This is a 66-residue minibinder set against a site-specific integrase from Blautia, or perhaps one domain of it. Nothing described here has been made or tested in a laboratory: the structures are computed models, and every effect on binding is a prediction.

Target: MSRKKAKKILFFSKTLDFLEHYLPEQSLKSRNTIETYRDALTVFRRYVTDTMNLSLRTFGFEDCTHEFLLSYIELLHKNGNSETTCNNRLAAIRAYLWYAADCDISLQSAALTASRVPFLKAPKLTREVIPDDALKALLSAHRILR

Starting design: SITRSFQLADNIRLTFVYDKEKRETNVYLYVGDKRYPLATFGAPIFEDEPDEALVEKVRRVIRENQ

Co-folded model of the target and the binder:
Amino acid sequence: MSRKKAKKILFFSKTLDFLEHYLPEQSLKSRNTIETYRDALTVFRRYVTDTMNLSLRTFGFEDCTHEFLLSYIELLHKNGNSETTCNNRLAAIRAYLWYAADCDISLQSAALTASRVPFLKAPKLTREVIPDDALKALLSAHRILR
Amino acid sequence: SITRSFQLADNIRLTFVYDKEKRETNVYLYVGDKRYPLATFGAPIFEDEPDEALVEKVRRVIRENQ
């Protein structure tokens, strides 16, 4: 048994390649979309260090359990983030974990675990019927005024 | 907060409001004085994002909810 010789793969060790090589080169995401993913991972990093008081030097992929992610998403929602934003935060973590699993098959269980954290159900944002002429203007307007 | 607005017709305005603390952008349609919330995005309003791209993001949400 060589369990004590197995290196702990740190959770944030692959974020640079994900953001700077994978997303722009293989997934062909725009610069602004990539910055949205960067922000999502930054928010999660701050949760790990500032909220949970954990060290980035010891926080591995195995530490990102189902319960850890569920608590993160629930806290974001409790602190006032919309269901849509919470789901975007979770989706970014899932995308990163699948990338990591593609690079290193030993990380597949972490990606599968994150896949089982449910998205929040987003309510319809509009409670009232938007007037037809306003909706048509939104969908077809060619001019944007100051 | 950071706000970006677009007049679509005489009495119809589309407004994006970024909430720095929540790190999310709320989108409203104003018809006269009446406000209709349309969407929320978990992203800021980027300075270099074209107006047409912002409007198209909202159109995509509307079309997907049809």

The binder folds as four strands followed by one helix. In the model, its strands 1 and 2 and its helix cover the target helix around L138: binder residues L8, L14, V58 and I62 all rest against L138, and I12 meets A134. From the binder's helix, the R59 side chain hydrogen-bonds to the backbone of target residues L138, L139 and A141. Strand 4 lies by a target loop, where Y36 touches I130 and P131. At the other end, binder R23 forms a salt bridge with target D39, and D48 forms one with R31. Each step below makes one or two changes to the current lead, which at first is this design.

Q: The first step makes the change P37Y, in the middle of strand 4. What does an aromatic ring do there in place of proline?

A: P37Y is predicted to improve binding, and it becomes the current lead. The contacts at position 37 don't explain this. P37 only brushed target T126, and Y37 has no lasting contact at all. The gains are on strand 1, where binder R4 and F6 now lie against target R146, although R4 and R146 carry the same charge.

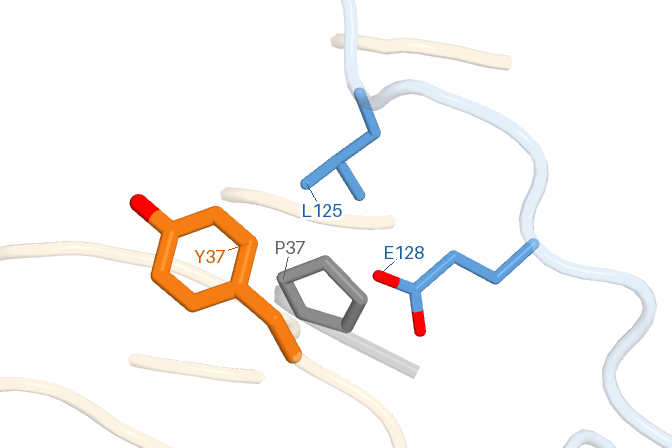
Close-up of P37Y, with the old side chain in gray, the new one in orange and target residues L125 and E128 in blue. Dashes in these pictures mark polar contacts in a single prediction; the description keeps to bonds found in a majority of the models.

Q: Next comes R4W, near the start of strand 1. Can a large, neutral ring system replace the positive charge?

A: R4W is predicted to impair binding severely, so the current lead stays. R4 had rested against target R146 despite the matching charges. With W4, the model gives no placement reliable enough to read contacts from, so the cause stays open. Removing a like-charge pair is evidently not enough to help here.

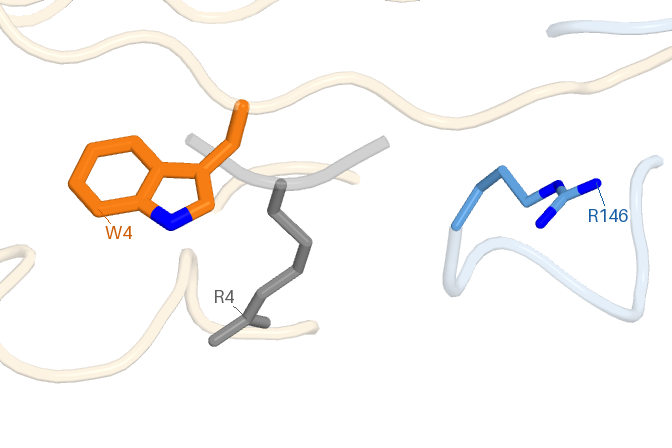
Close-up of R4W, with target residue R146.

Q: A39L lengthens a small side chain on strand 4. Does the added bulk find a use?

A: The design is predicted to bind better with A39L, which joins the current lead. A39 had no lasting contact with the target, while L39 reaches the edge of K124 and L125. Elsewhere, the E24 side chain gains a hydrogen bond to S82, and the backbone of Y37 gains one to T126. A likely reason is that a larger nonpolar side chain suits the neighborhood of L125.

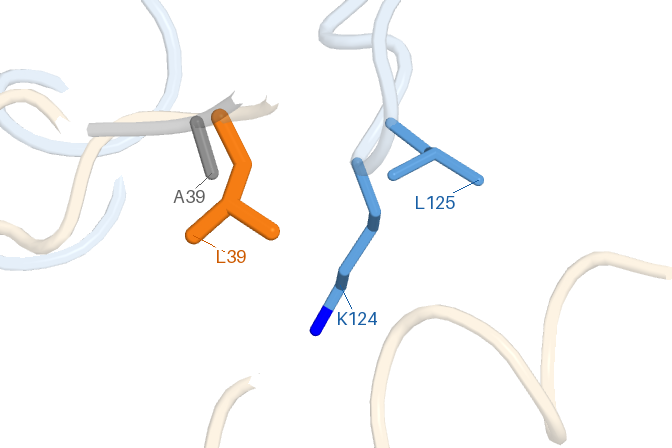
Close-up of A39L, with target residues K124 and L125.

Q: V61Y puts a bulky aromatic residue on the binder's helix, near its end. How does the interface take it?

A: V61Y is predicted to impair binding, and the current lead is kept. V61 sat against target K124 and L125, whereas Y61 only grazes P123. Three contacts disappear nearby: the backbone hydrogen bonds from Y37 to E128 and from L38 to T126, and the contact between N65 and L125. The larger side chain probably doesn't fit this close-set spot.

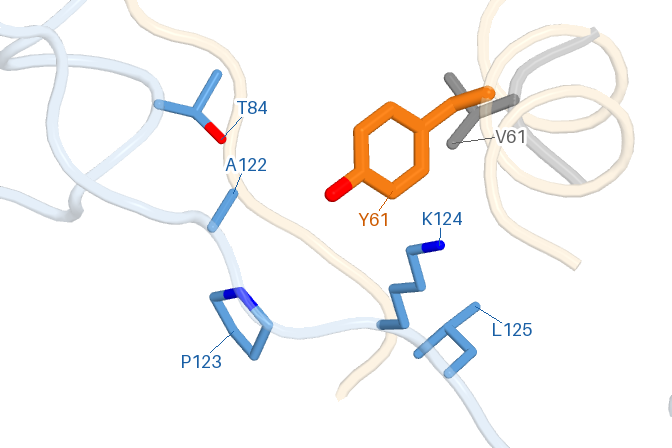
Close-up of V61Y, with target residues T84, A122, P123, K124 and L125.

Q: Two changes arrive together: E24D on strand 3, which shortens an acidic side chain, and F46M in the loop before the helix. What is their joint effect?

A: Together they are predicted to make the design bind worse, so neither is carried forward. E24 had hydrogen-bonded to N81, S82 and T85; D24 instead forms a salt bridge with target K121. F46 had touched N32 and E35, while M46 lies against K78. The whole binder also settles differently on the target, so the loss can't be assigned to either change.

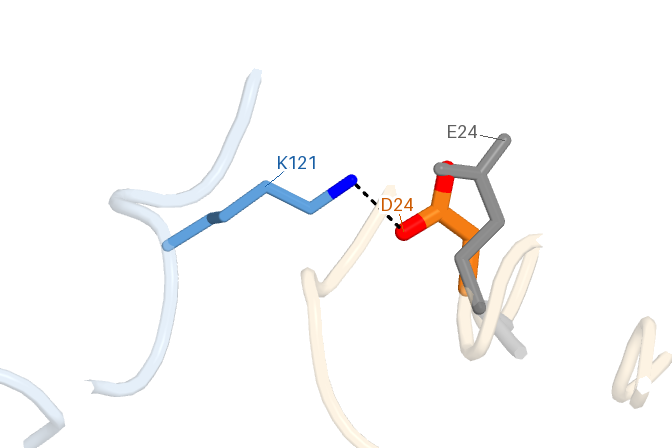
Close-up of E24D, with the old binder laid onto the new pose and target residue K121.

Q: K34Q removes a positive charge at the start of strand 4. Does the target notice?

A: Binding is predicted to stay about the same, and the current lead stands. Neither K34 nor Q34 has a lasting contact with the target. The simplest reading is that this position lies outside the interface.

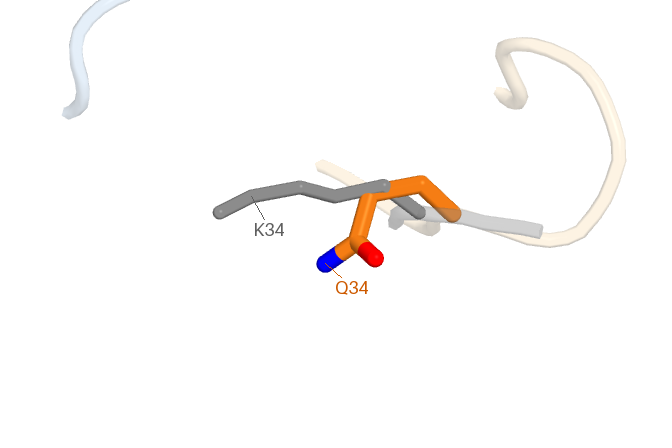
Close-up of K34Q, where no target residue is close enough to be drawn.

Q: N26F on strand 3 is paired with Y37A on strand 4, which trades the tyrosine now in the lead for a small residue. Where does this pair leave the design?

A: The pair is predicted to improve binding by a large margin, and both changes enter the current lead. F26 doesn't touch the target, nor did N26. A37 gives up the tyrosine's side-chain contact with T126 but keeps the backbone hydrogen bonds to T126 and E128. The binder also shifts: the backbone of K22 now hydrogen-bonds to target K121, and R23 rests against P118. The contacts don't show which change matters more.

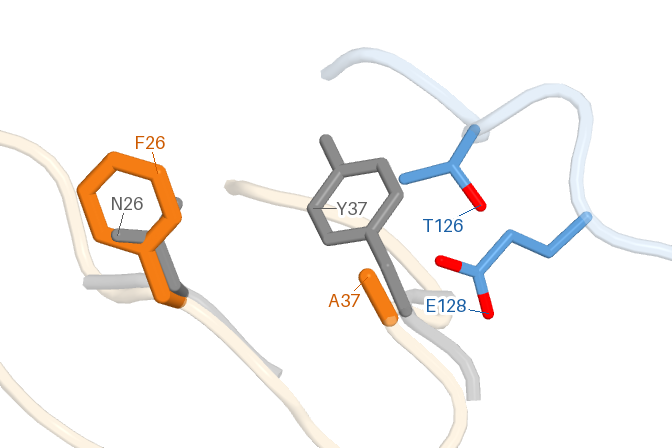
Close-up of Y37A and N26F, with the old binder laid onto the new pose and target residues T126 and E128.

Q: L38M on strand 4 comes with D51Y at the start of the helix. One swaps nonpolar for nonpolar, the other acid for aromatic. What follows?

A: The pair is predicted to leave binding essentially unchanged, so the current lead stays. M38 keeps L38's backbone hydrogen bonds to T126 and its contact with I130, and adds L138. D51 had a salt bridge with target R146; Y51 loses it but lies against H142 and I144. New contacts may offset lost ones, though the two changes can't be separated.

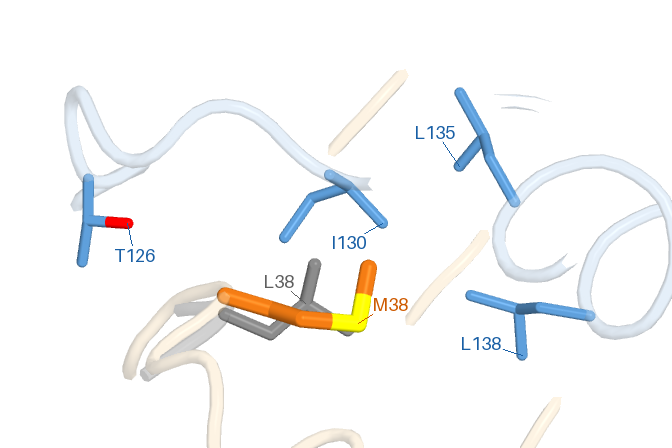
Close-up of L38M, with target residues T126, I130, L135 and L138.

Q: T40P places a proline near the end of strand 4. Can the strand accommodate it?

A: T40P is predicted to impair binding severely, and it is dropped. T40 is joined to target K124 by a backbone-to-backbone hydrogen bond, which P40 loses, touching S82 instead. The binder moves, and R23 lets go of P118 and F119. Proline lacks the backbone N-H of other residues, which probably makes it a poor choice in a strand paired with the target.

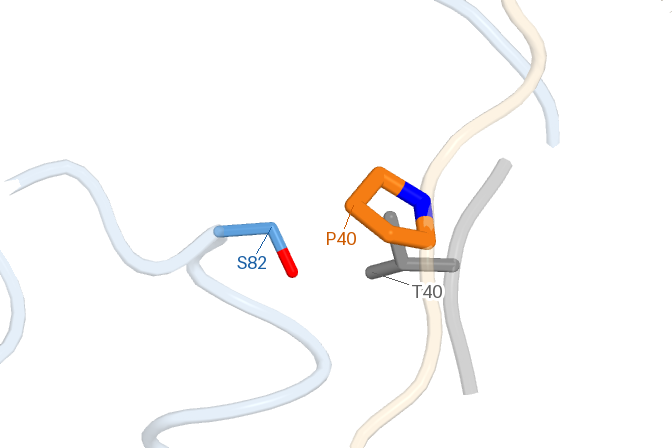
Close-up of T40P, with the old binder laid onto the new pose and target residue S82.

Q: Two aromatic changes on strand 4 come together, L38F and F41Y. Do they alter the outcome?

A: Hardly: binding is predicted to stay about the same, and the current lead is unchanged. F38 touches L125, T126, I130 and L138, a wider set than L38 had, and keeps the backbone-to-backbone hydrogen bond with T126. Y41 still lies against target H77, as F41 did. Both positions keep a large side chain that can make nonpolar contact, which may be why little changes.

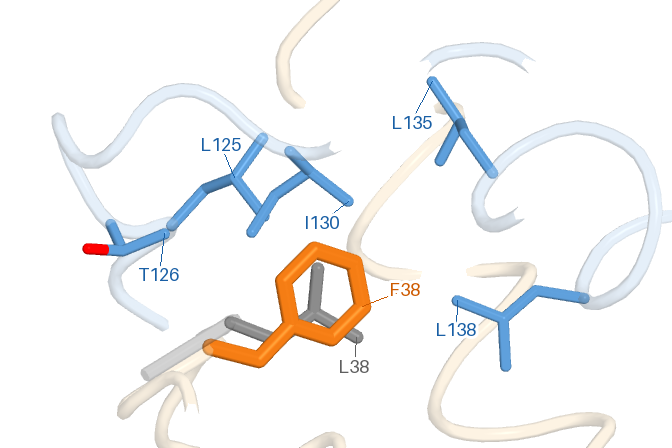
Close-up of L38F, with target residues L125, T126, I130, L135 and L138.

Q: At the end of strand 4, F41N swaps a ring for a small polar group, and G42V adds a side chain to the glycine beside it. How does the edge of the interface respond?

A: This pair is predicted to make the design bind far worse, so the current lead remains. F41's contact with H77 goes; N41 touches K121 and P123, and its side chain hydrogen-bonds to the backbone of A122. G42 loses its backbone pairing with K121, and V42 merely skims P123. R23 also loses P118 and F119. Either change could be responsible.

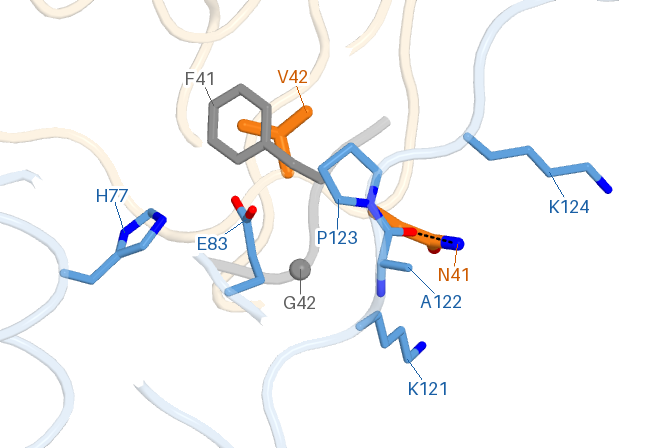
Close-up of F41N and G42V, with target residues H77, E83, K121, A122, P123 and K124.

Q: A43Q lengthens a small loop residue just after strand 4 and makes it polar. Is there room for it?

A: A43Q is predicted to impair binding severely, and the current lead holds. A43 rests against target H77. Q43 turns to L120 instead, and its side chain hydrogen-bonds to the backbone of K121. Meanwhile R23 loses P118 and F119, and E24 loses K121. The longer side chain probably disturbs its surroundings more than its new hydrogen bond repays.

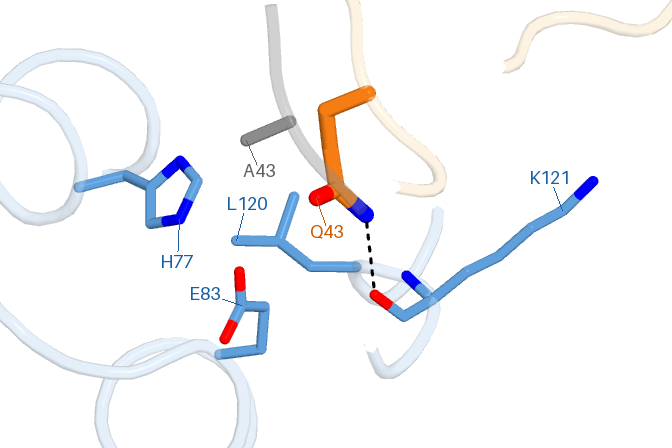
Close-up of A43Q, with target residues H77, E83, L120 and K121.

Q: K22R, in the loop before strand 3, keeps a positive charge, while R59Q on the helix removes one. What does the pair do?

A: Binding is predicted to remain about the same, and the current lead is kept. R22 makes the same backbone hydrogen bond to K121 as K22. Q59 still reaches the backbone of L138, L139 and A141 with its side chain and still touches L139. With every listed contact preserved, a level result is unsurprising.

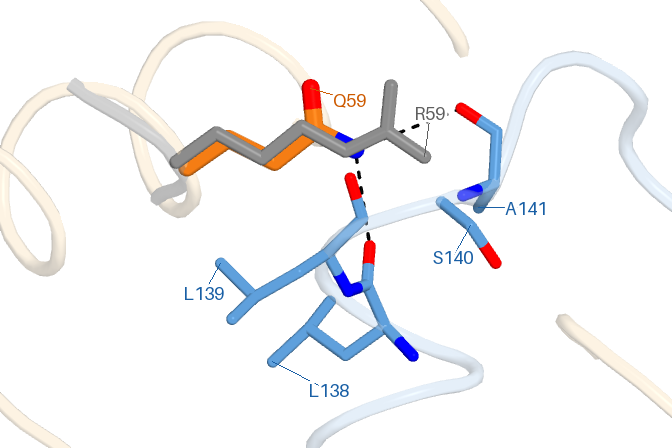
Close-up of R59Q, with target residues L138, L139, S140 and A141.

Q: F6I on strand 1 replaces a ring with a smaller nonpolar residue, and L39F on strand 4 does the reverse. Do they balance?

A: They don't: the pair is predicted to impair binding severely, so the current lead stays. F6 lies against target I144, but I6 has no lasting contact. F39 touches L125 just as L39 did. The R23 side chain also loses its hydrogen bond to the backbone of F119. The lost contact at position 6 is a plausible cause, but the two changes aren't separated.

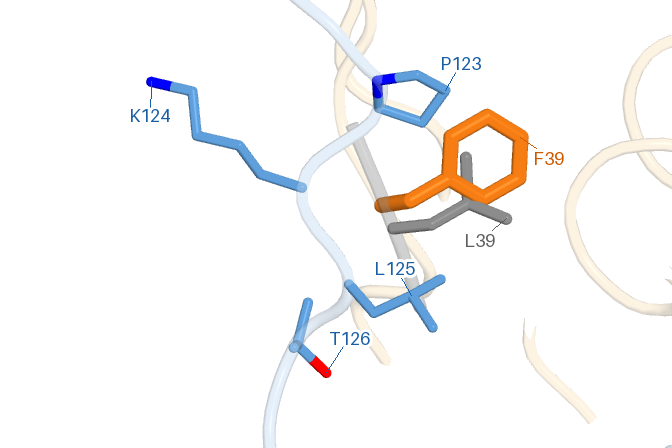
Close-up of L39F, with target residues P123, K124, L125 and T126.

Q: V61W returns to the helix position where tyrosine was tried, now with an even larger ring system. How does it compare with valine?

A: V61W is predicted to bind far worse than the current lead, which keeps its valine. Both V61 and W61 touch target P123, so the direct contact hardly differs. Next door, however, R60 loses its contact with S82 and its salt bridge with E83. As with tyrosine, excess size is the likeliest problem.

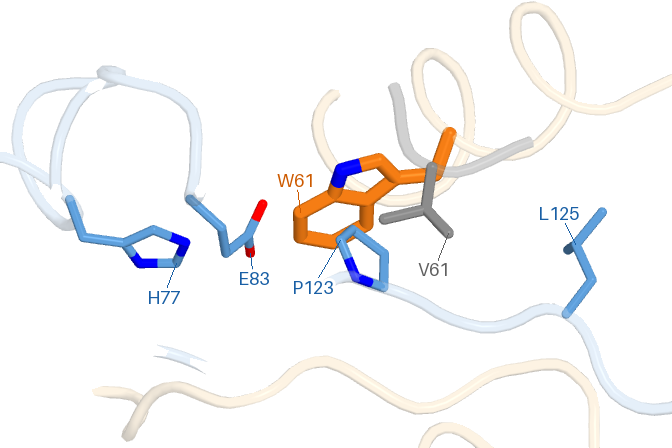
Close-up of V61W, with target residues H77, E83, P123 and L125.

Q: F41E tests a negative charge where the phenylalanine of strand 4 sits. Can a hydrogen bond stand in for the ring?

A: Apparently not. F41E is predicted to impair binding severely, and the current lead is retained. F41 lies against target H77; E41 hydrogen-bonds to H77 but sits near E83, which has the same charge. The backbone hydrogen bond from K22 to K121 disappears, as does that from the R23 side chain to the backbone of F119. Losing the ring's nonpolar contact while adding a like charge probably costs more than the hydrogen bond returns.

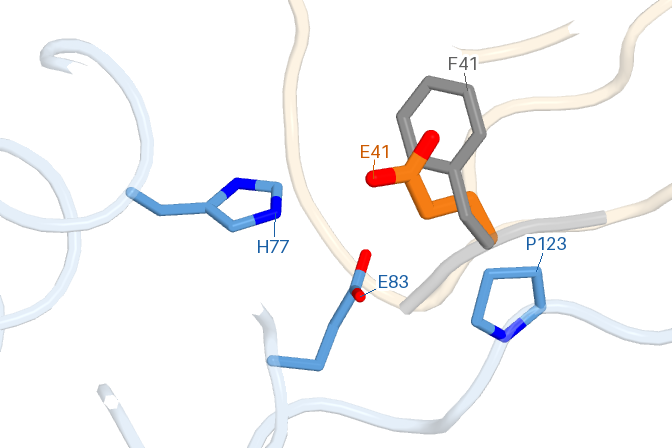
Close-up of F41E, with target residues H77, E83 and P123.

Q: L38R puts a long, positively charged side chain in the middle of strand 4. What becomes of the contacts there?

A: L38R is predicted to impair binding severely, so leucine stays in the current lead. R38 keeps the backbone-to-backbone hydrogen bond with T126 but loses L38's contact with I130. K22 and R23 again lose their hydrogen bonds to K121 and F119. A charge is probably a poor match for nonpolar I130, where methionine and phenylalanine, each tried alongside another change, kept contact.

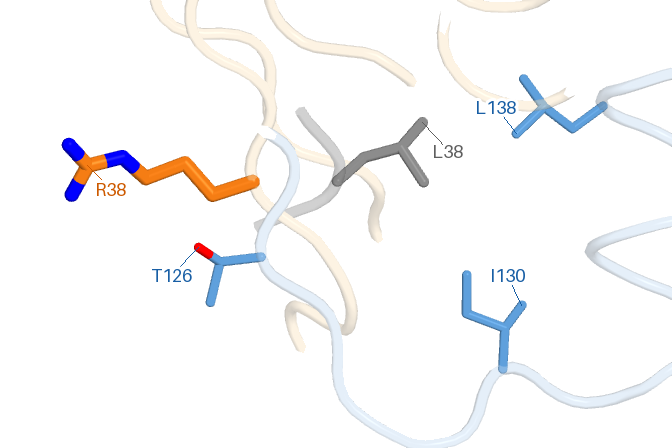
Close-up of L38R, with target residues T126, I130 and L138.

Q: I12L on strand 2 reshapes a nonpolar side chain, and P44G in the loop removes one. How does the pair fare?

A: The pair is predicted to make the design bind worse, and the current lead stands. L12 still touches A134 and adds A137. G44 loses P44's contact with target E74 and only skirts H77, while nearby G42 loses its backbone pairing with K121. The losses lie on the loop side, but the pair can't be untangled.

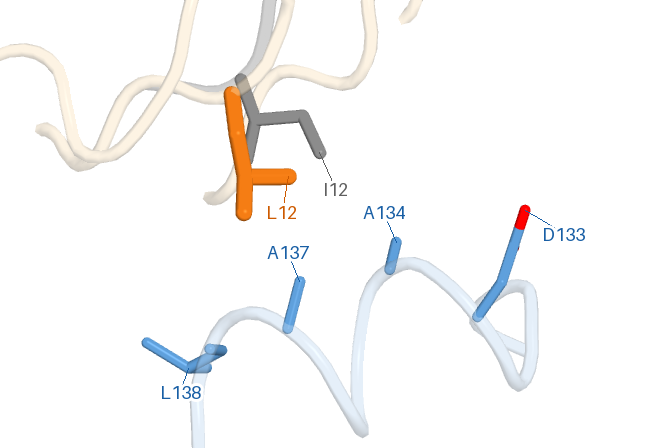
Close-up of I12L, with target residues D133, A134, A137 and L138.

The best design is therefore the one that has led since N26F and Y37A. It differs from the start by N26F, P37A and A39L, and it is predicted to bind far better.

Final design: SITRSFQLADNIRLTFVYDKEKRETFVYLYVGDKRYALLTFGAPIFEDEPDEALVEKVRRVIRENQ

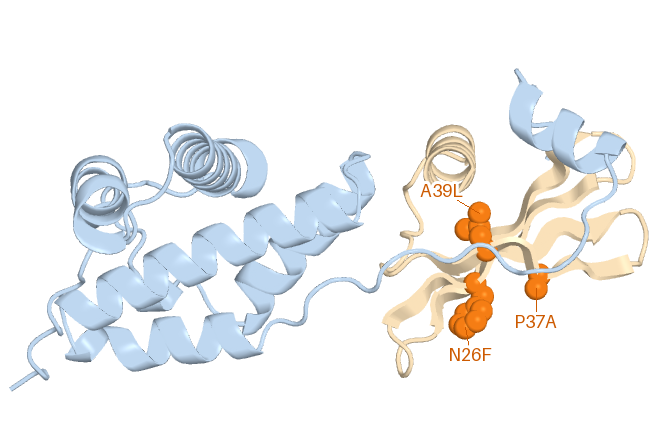
The whole final complex, with the target in pale blue, the binder in pale orange and the side chains that differ from the start as orange spheres.

Q: What does this target want from a binder?

A: The predictions favor a strand that pairs with the target loop from K121 to E128, backed by nonpolar side chains. On strand 4, position 38 wants a nonpolar residue facing I130: methionine and phenylalanine hold level in pairs, while arginine fails. Position 41 wants an aromatic ring against H77, and glutamate there is predicted to be costly. Position 40 should keep its backbone pairing with K124, so proline is best avoided. Leucine at 39 helps near L125. Alanine suffices at 37, though its benefit can't be separated from that of F26, which doesn't touch the target.

Small residues suit the tight spots: alanine at 43, by H77, and valine at 61, by P123, where both larger aromatics are predicted to hurt. Phenylalanine at 6, against I144, and glycine at 42, paired with K121, look worth keeping, but each was changed only alongside another residue. R4 also seems worth keeping, for reasons the model doesn't show. L8, L14, V58 and I62 cover L138 with nonpolar side chains and were never varied, so their importance is inferred from contact alone. Finally, many of the costliest changes also lose R23's hydrogen bond to the backbone of F119, which makes that contact a useful one to watch, though not a proven cause.